# Reading a minibinder's interface with acireductone dioxygenase

The target is acireductone dioxygenase from Pseudomonas, an enzyme of methionine salvage. The site comprises a strand near its N-terminus, the flanking loops and the C-terminal tail.

Target sequence: MSYVAVYPVATPDTPNKVLTHFDDIRSTLAEHGVRFERWQPGFIEKGASDTAMIAAYQPQIDTLGYAAAEVASVTRDHPQKDELRAQFLDERRYSEDEARFFIAGQGLFSLHIGDYVYGVRCEKNDLLVIPAGLPHWFDMGDNPHCVTLRLFNTVEGHVPDFTGDTLARLFPGLDD

Starting design, a 75-residue minibinder: DPNADLERRYGFALDIEPAPDGRRLYVRATFRRIEDGEPAEDPFYVPAPGRDRRAFKRQFMAGIREAAARVEARR

The predicted pose of the binder on its target:
């Protein structure tokens, strides 16, 4: 299920708030400029191409106003799954929004906001938009299943600016 | 476990704080049926996490399921 879990940085193993209802998730994230939506599922045939997956969501993609869309897919059979998982576990920020829609599977975004970390578990039909400059990391889990639309304006806007902060390792991951 | 499905039928909001005894957490849990329904509260205690995070998660989820079951029984 989708949820937000809020962790004080001082006590990273224990949340002080957990929300699973859509309206509560959306309103809590909106307080910090983070957008959370749930889209109606598009029809996608088994084995669909990236182009077909994008086409299935084109009307929703068009409402967001980003210049480009691509599919990013990592499954449990991926020969580099451990390396791909590790790439996203360090805290970073980007110079433009990170907009991610889940076509299938799940992932955990951890947002470092002041003295708190907001764990946002996304799943199929969830859209998350993390604003530019917000420090975060992402965990696809030990056995990833993560098929997403990535929505963006520039390649340069997605070069990670690593904060050098190691606190990410203290917080629960997707499988925890 | 029949209570496992209750957490899927209910949206919940939890506020969690240390209990005065320093060994447990106090959980104020509010439940609302995803399809419909008025919010209902059912607070509970759970042991604070130790070294075994998976054991803590199981205990925490069991507490949620039991609280949801009490809410369902009152409806």
């Amino acid at each position: 299920m989708s949820y937000v879990a809020v962790y004080p940085v001082a006590t990273p193993d224990t949340p002080n708030k957990v929300l699973t209802h859509f309206d509560d998730i959306r309103s809590t994230l909106a307080e910090h400029g983070v957008r959370f939506e749930r889209w109606q599922p598009g029809f996608i045939e088994k084995g669909a191409s990236d182009t077909a997956m994008i086409a299935a969501y084109q009307p929703q993609i068009d409402t967001l106003g980003y210049a480009a869309a691509e599919v990013a897919s990592v499954t449990r059979d991926h020969p580099q799954k451990d390396e791909l998982r590790a790439q996203f576990l360090d805290e970073r920020r980007y110079s433009e929004d990170e907009a991610r829609f889940f076509i299938a599977g799940q992932g955990l975004f951890s947002l470092h906001i002041g003295d708190y970390v907001y764990g946002v578990r996304c799943e199929k039909n969830d859209l998350l938009v993390i604003p530019a400059g917000l420090p975060h990391w992402f965990d696809m889990g030990d056995n990833p299943h993560c098929v997403t639309l990535r929505l963006f304006n520039t390649v340069e806007g997605h070069v990670p600016d690593f904060t050098g902060d190691t606190l990410a390792r203290l917080f629960p991951g997707l499988d925890d | 476990d029949p209570n496992a499905d209750l957490e899927r039928r209910y949206g919940f909001a939890l506020d969690i704080e240390p209990a005065p005894d320093g060994r447990r957490l106090y959980v104020r849990a509010t439940f609302r049926r995803i399809e419909d329904g008025e919010p209902a509260e059912d607070p509970f205690y759970v042991p604070a996490p130790g070294r075994d995070r998976r054991a803590f998660k199981r205990q925490f989820m069991a507490g949620i399921r039991e609280a949801a079951a009490r809410v369902e029984a009152r409806r």

The structures and binding effects described here, however plausible, are computed rather than measured.

The binder's first strand pairs with the target's: Phe12, Leu14 and Ile16 form backbone hydrogen bonds with target Thr20, Val18 and Asn16, respectively. Its second helix faces the tail. Each trial mutates the running best, initially the starting design. Residues belong to the binder unless marked as the target's.

## The paired strand

Trial 1 evaluates Phe12 to His, Leu14 to Ile and Arg32 to Asn, and the predicted effect on binding is strongly unfavorable. The original residues rest against target Thr20, Val18 and His21, respectively. The variant cannot be placed reliably on the target, and no single mutation can be blamed.

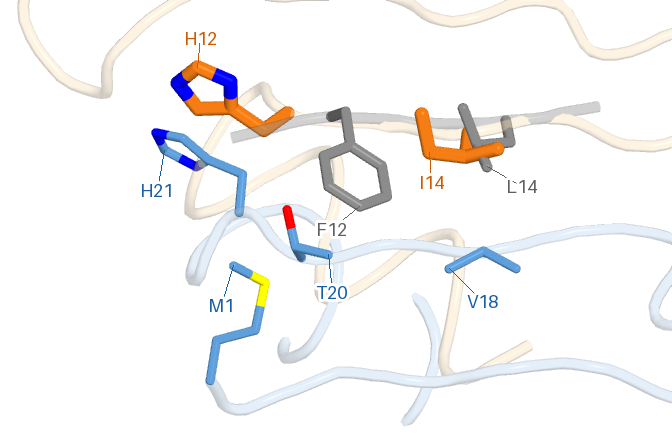
Phe12 to His and Leu14 to Ile are overlaid on the earlier pose, with old side chains gray, new ones orange, and target Met1, Val18, Thr20 and His21 blue. Here and below, any dashes link polar atoms that lie close in one sampled model; the description keeps to bonds found in a majority of the models.

According to the prediction, trial 2's Ile16 to Tyr variant binds far worse than the running best. Ile16 fits against target Pro15 and Asn16, whereas the variant has no dependable binding geometry. The aromatic ring may be too bulky here.

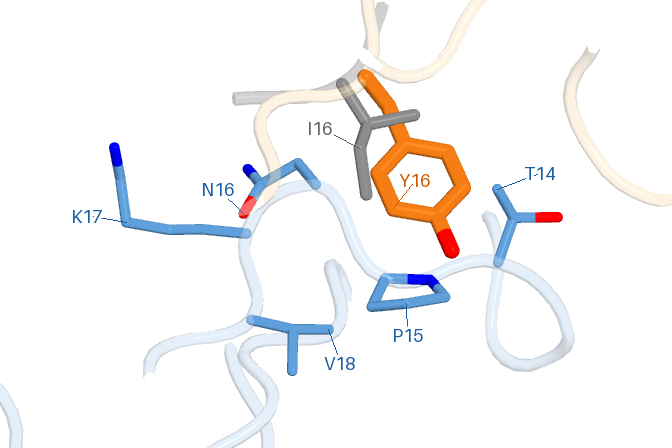
Ile16 to Tyr is shown beside target Pro15, Asn16 and Lys17.

Here is what Phe12 to Tyr does in trial 3: it sharply lowers predicted affinity. Tyrosine keeps the hydrogen bonds and packing with target Thr20. Elsewhere, Arg32 loses its hydrogen bond to target His21, while Arg53 gains a salt bridge with target Asp176. These shifts do not readily explain so large a drop.

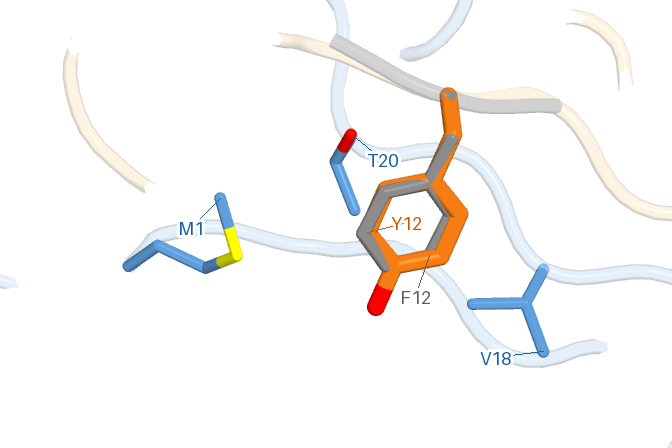
Phe12 to Tyr is shown with target Met1, Val18 and Thr20.

In trial 4, the Leu14 to Val variant seems, as modelled, to bind much less strongly than the running best. Leucine lies against target Val18; with valine, no trustworthy placement emerges. Valine generally suits strands, but it may lack the reach or shape needed here.

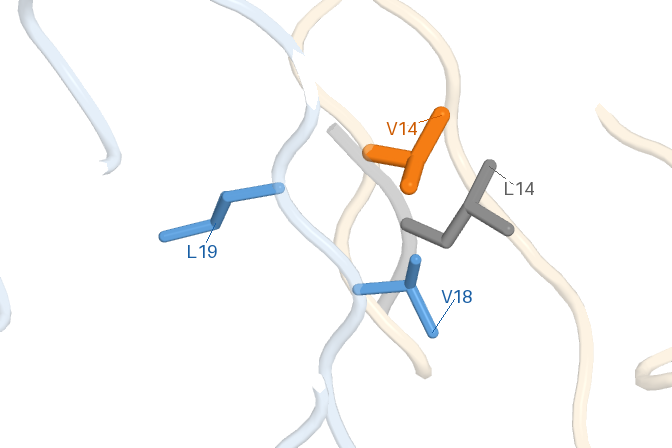
Leu14 to Val is shown beside target Val18 and Leu19.

## The second helix and its surroundings

Trial 5 tests Pro39 to Val with Phe60 to Leu, and the computed verdict is favorable. Neither position, in the third strand and second helix respectively, steadily touches the target before or after. However, Pro49 now meets target Asp13, and Arg53 hydrogen-bonds to the backbone of target Leu170 and Phe171. The pair may act indirectly by adjusting the binder's fold. Both mutations carry forward.

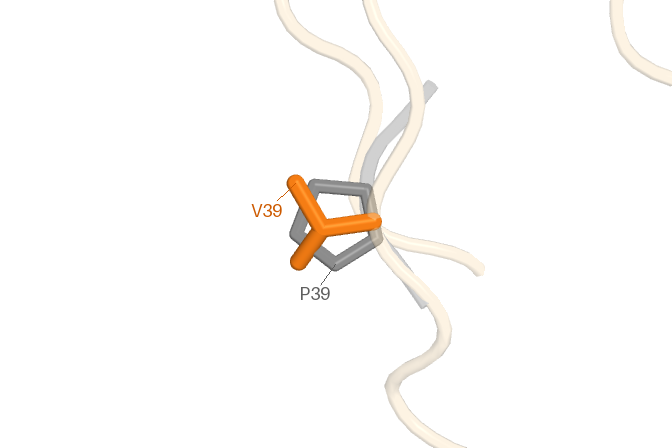
Pro39 to Val is shown, with no target residue near enough to draw.

Trial 6's variant, Ala13 to Gly with Arg53 to Met, is predicted to bind worse than the running best. Position 13 only grazes the target either way. Arg53, besides its hydrogen bonds, forms salt bridges with target Asp13 and Asp176, whereas methionine merely brushes target Asp13. Losing the charge is a plausible cause, though glycine may also loosen the strand.

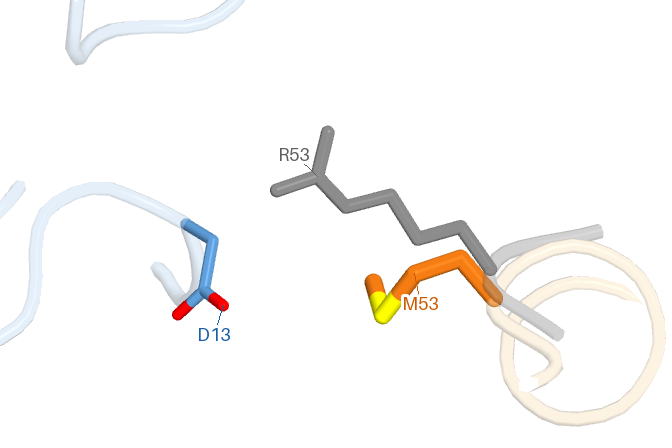
Arg53 to Met is shown near target Asp13, with the old binder overlaid on the new pose.

In trial 7, Asp15 to Glu, Arg53 to Pro and Phe56 to Gln together lower predicted affinity. Glu15 keeps the charge but loses the salt bridge to target Lys17. Pro53 retains only packing against target Asp176, and Gln56 trades contact with target Pro15 for a hydrogen bond to target Thr14. That bond apparently cannot offset the losses.

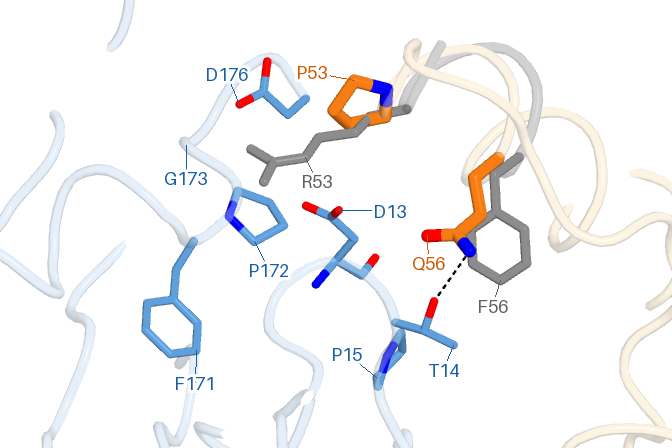
Arg53 to Pro and Phe56 to Gln are shown with target Asp13, Thr14, Pro15 and Asp176.

With Arg53 to Trp and Lys57 to His, trial 8's modelled variant seems to bind less strongly than the running best. Tryptophan lies against target Asp13, Pro172 and Asp176, but makes none of arginine's salt bridges or hydrogen bonds. Position 57 remains marginal. Bulk appears a poor substitute for charge in this acidic patch.

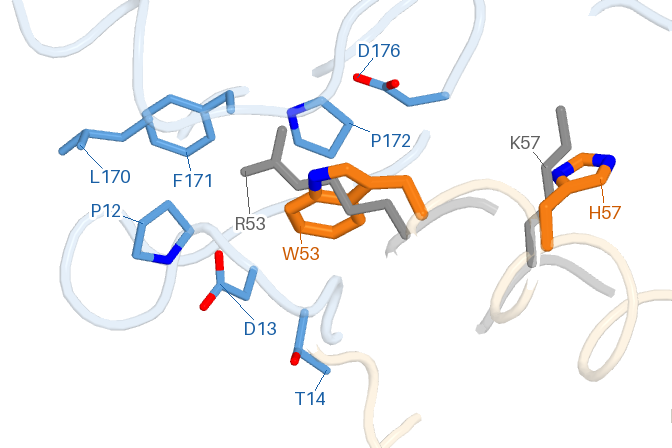
Arg53 to Trp and Lys57 to His are shown with target Asp13, Pro172 and Asp176.

## The first strand and its neighbors

Trial 9 evaluates Gly11 to Thr, and the predicted effect on binding is favorable. Glycine, lacking a side chain, scarcely reaches target Thr20 and His21. Threonine nestles against both and hydrogen-bonds to the histidine, probably extending the strand's grip. The mutation carries forward.

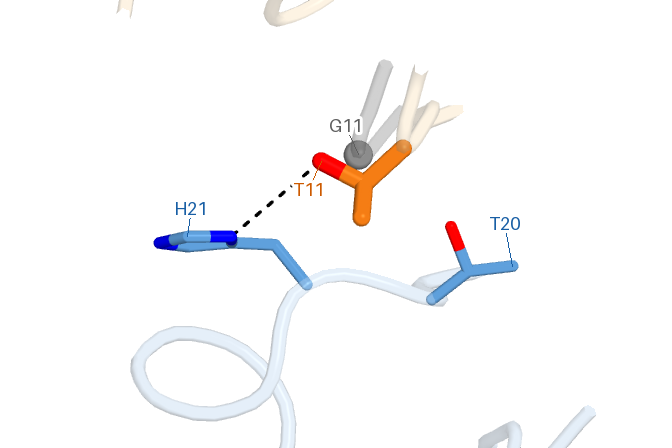
Gly11 to Thr is shown beside target Thr20 and His21.

According to the prediction, trial 10's Thr11 to Met and Leu25 to Ile variant binds worse than the running best. Methionine preserves the packing but loses the hydrogen bond to target His21. In the second strand, Ile25 touches target Thr14 as leucine does. The missing bond is the likelier cause, though it is not tested alone.

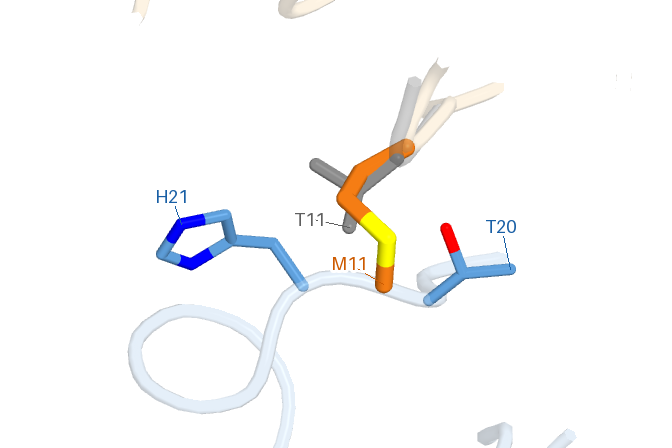
Thr11 to Met is shown beside target Thr20 and His21.

Here is what Leu14 to Gly, Asp15 to Gly and Leu25 to Val do in trial 11: they greatly reduce predicted affinity. Gly14 keeps the backbone bond to target Val18 but loses the packing, the salt bridge to target Lys17 disappears, and Val25 hardly reaches target Thr14. Backbone pairing alone seems insufficient, and adjacent glycines may make the strand too flexible.

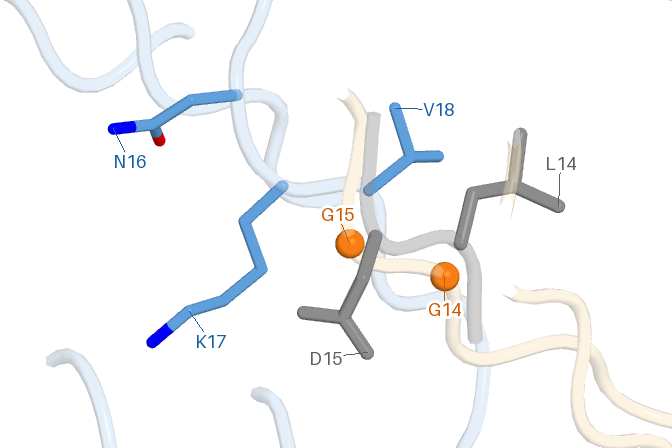
Leu14 to Gly and Asp15 to Gly are shown with target Asn16, Lys17 and Val18.

## Contacts around the target's termini

In trial 12, the Arg53 to Ile, Asn in place of Arg54 and Lys57 to Tyr variant seems, as computed, to bind less strongly than the running best. Ile53 simply touches target Asp13, forfeiting arginine's polar network. Asn54 loses a salt bridge to target Asp142 and a hydrogen bond to the backbone of target Asp175. Tyr57 gains one to the backbone of target Asp13, apparently too little compensation for removing so much positive charge.

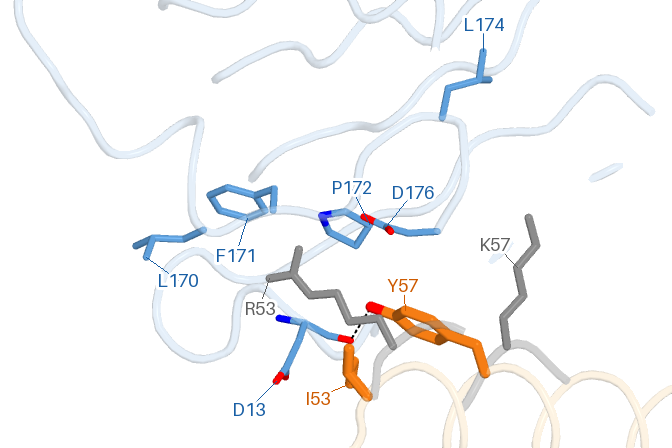
Arg53 to Ile and Lys57 to Tyr are shown with target Asp13, Pro172 and Asp176.

Trial 13 tests Phe12 to Ala, Leu14 to Glu and Phe56 to Tyr, and the computed verdict is strongly unfavorable. Ala12 leaves target Thr20 for target His21 and Asp24, and Thr11 loses its contacts, suggesting that this end of the strand shifts. Charged Glu14 keeps its backbone bond but no longer packs against the hydrophobic target Val18. Position 56 stays peripheral.

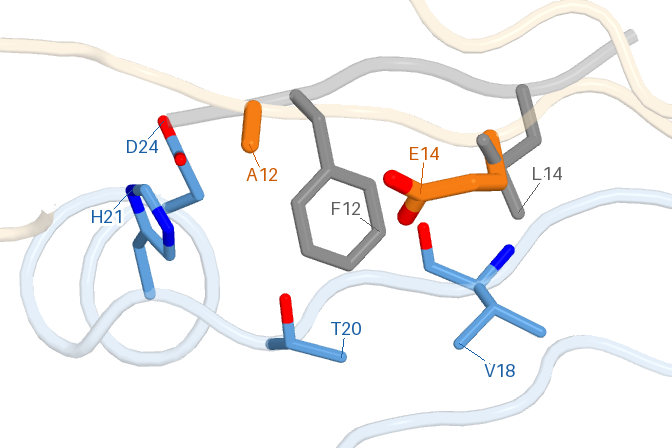
Phe12 to Ala and Leu14 to Glu are shown with target Val18, Thr20, His21 and Asp24, the old binder overlaid on the new pose.

Trial 14's variant, Thr11 to Ser, Phe12 to Tyr and Lys57 to Arg, is predicted to bind about as well as the running best, which stays unchanged. Serine keeps the hydrogen bond to target His21 but loses packing against target Thr20, and tyrosine preserves phenylalanine's contacts. Arg57 adds hydrogen bonds to the backbone of target Leu174 and Asp176. These may offset the tyrosine penalty of trial 3, or that penalty may depend on the surrounding sequence.

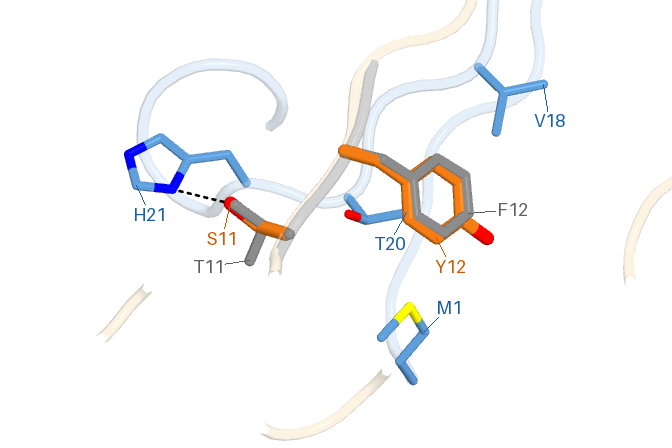
Phe12 to Tyr and Thr11 to Ser are shown with target Met1, Val18, Thr20 and His21.

In trial 15, Phe12 to Leu, Arg51 to Gly and Ile64 to Val together raise predicted affinity. Leu12 keeps its backbone's bonds to target Thr20 but gives up packing there and against target Met1, which Glu7 now touches. Positions 51, in a loop, and 64, in the second helix, have no steady target contact before or after, and Arg54 loses its salt bridge to target Asp142. The contacts do not explain the gain. All three mutations carry forward.

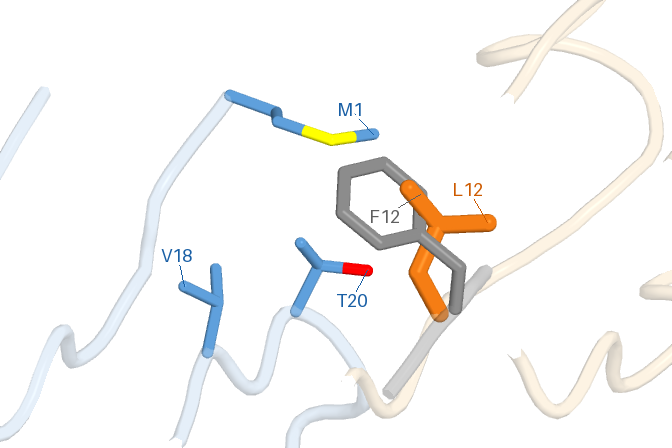
Phe12 to Leu is shown with target Met1, Val18 and Thr20.

With Glu7 to Phe and Leu12 to Thr, trial 16's modelled variant seems to bind much less strongly than the running best. From the first helix, Phe7 reaches target Thr20 as well as target Met1. Thr12 hydrogen-bonds to target Thr20, but the backbone pairing there disappears, as does Thr11's packing against that residue. Disrupted strand pairing may outweigh the added contact.

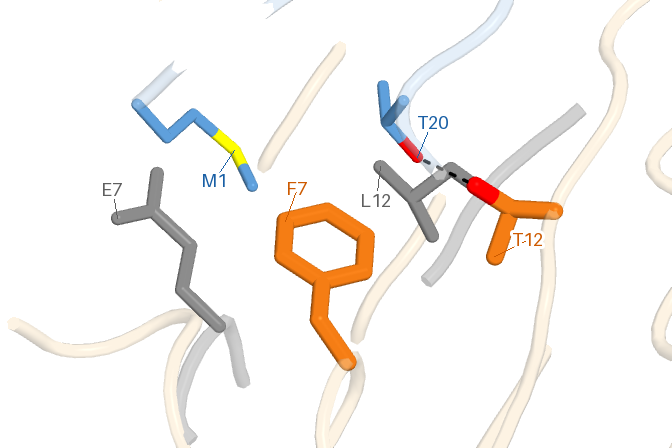
Leu12 to Thr and Glu7 to Phe are shown with target Met1 and Thr20.

## The whole interface

The overall best is the trial 15 design, predicted to bind far better than the start. It carries Gly11 to Thr, Phe12 to Leu, Pro39 to Val, Arg51 to Gly, Phe60 to Leu and Ile64 to Val.

Final sequence: DPNADLERRYTLALDIEPAPDGRRLYVRATFRRIEDGEVAEDPFYVPAPGGDRRAFKRQLMAGVREAAARVEARR

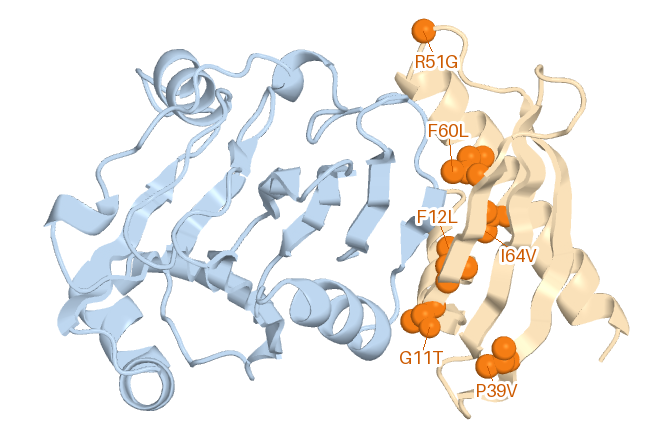
The final complex shows the target in pale blue and the binder in pale orange, with side chains that differ from the start as orange spheres.

The predictions favor a binder strand paired through positions 12, 14 and 16 with target Thr20, Val18 and Asn16. Along it, they prefer a small hydroxyl side chain at 11 for target His21, leucine at 14, isoleucine at 16, and aspartate at 15 for target Lys17. Leucines at 12 and 25 also fit. At the acidic tail, they favor Arg53, which combines salt bridges with hydrogen bonds to the target's backbone. The preferences for Leu12, Asp15, Leu25 and Arg53 rest on combined mutations, so they are less certain.

The predictions argue against shortening Leu14, placing a bulky ring at 16, removing the charge at 53, or gaining side-chain contact at the expense of backbone pairing.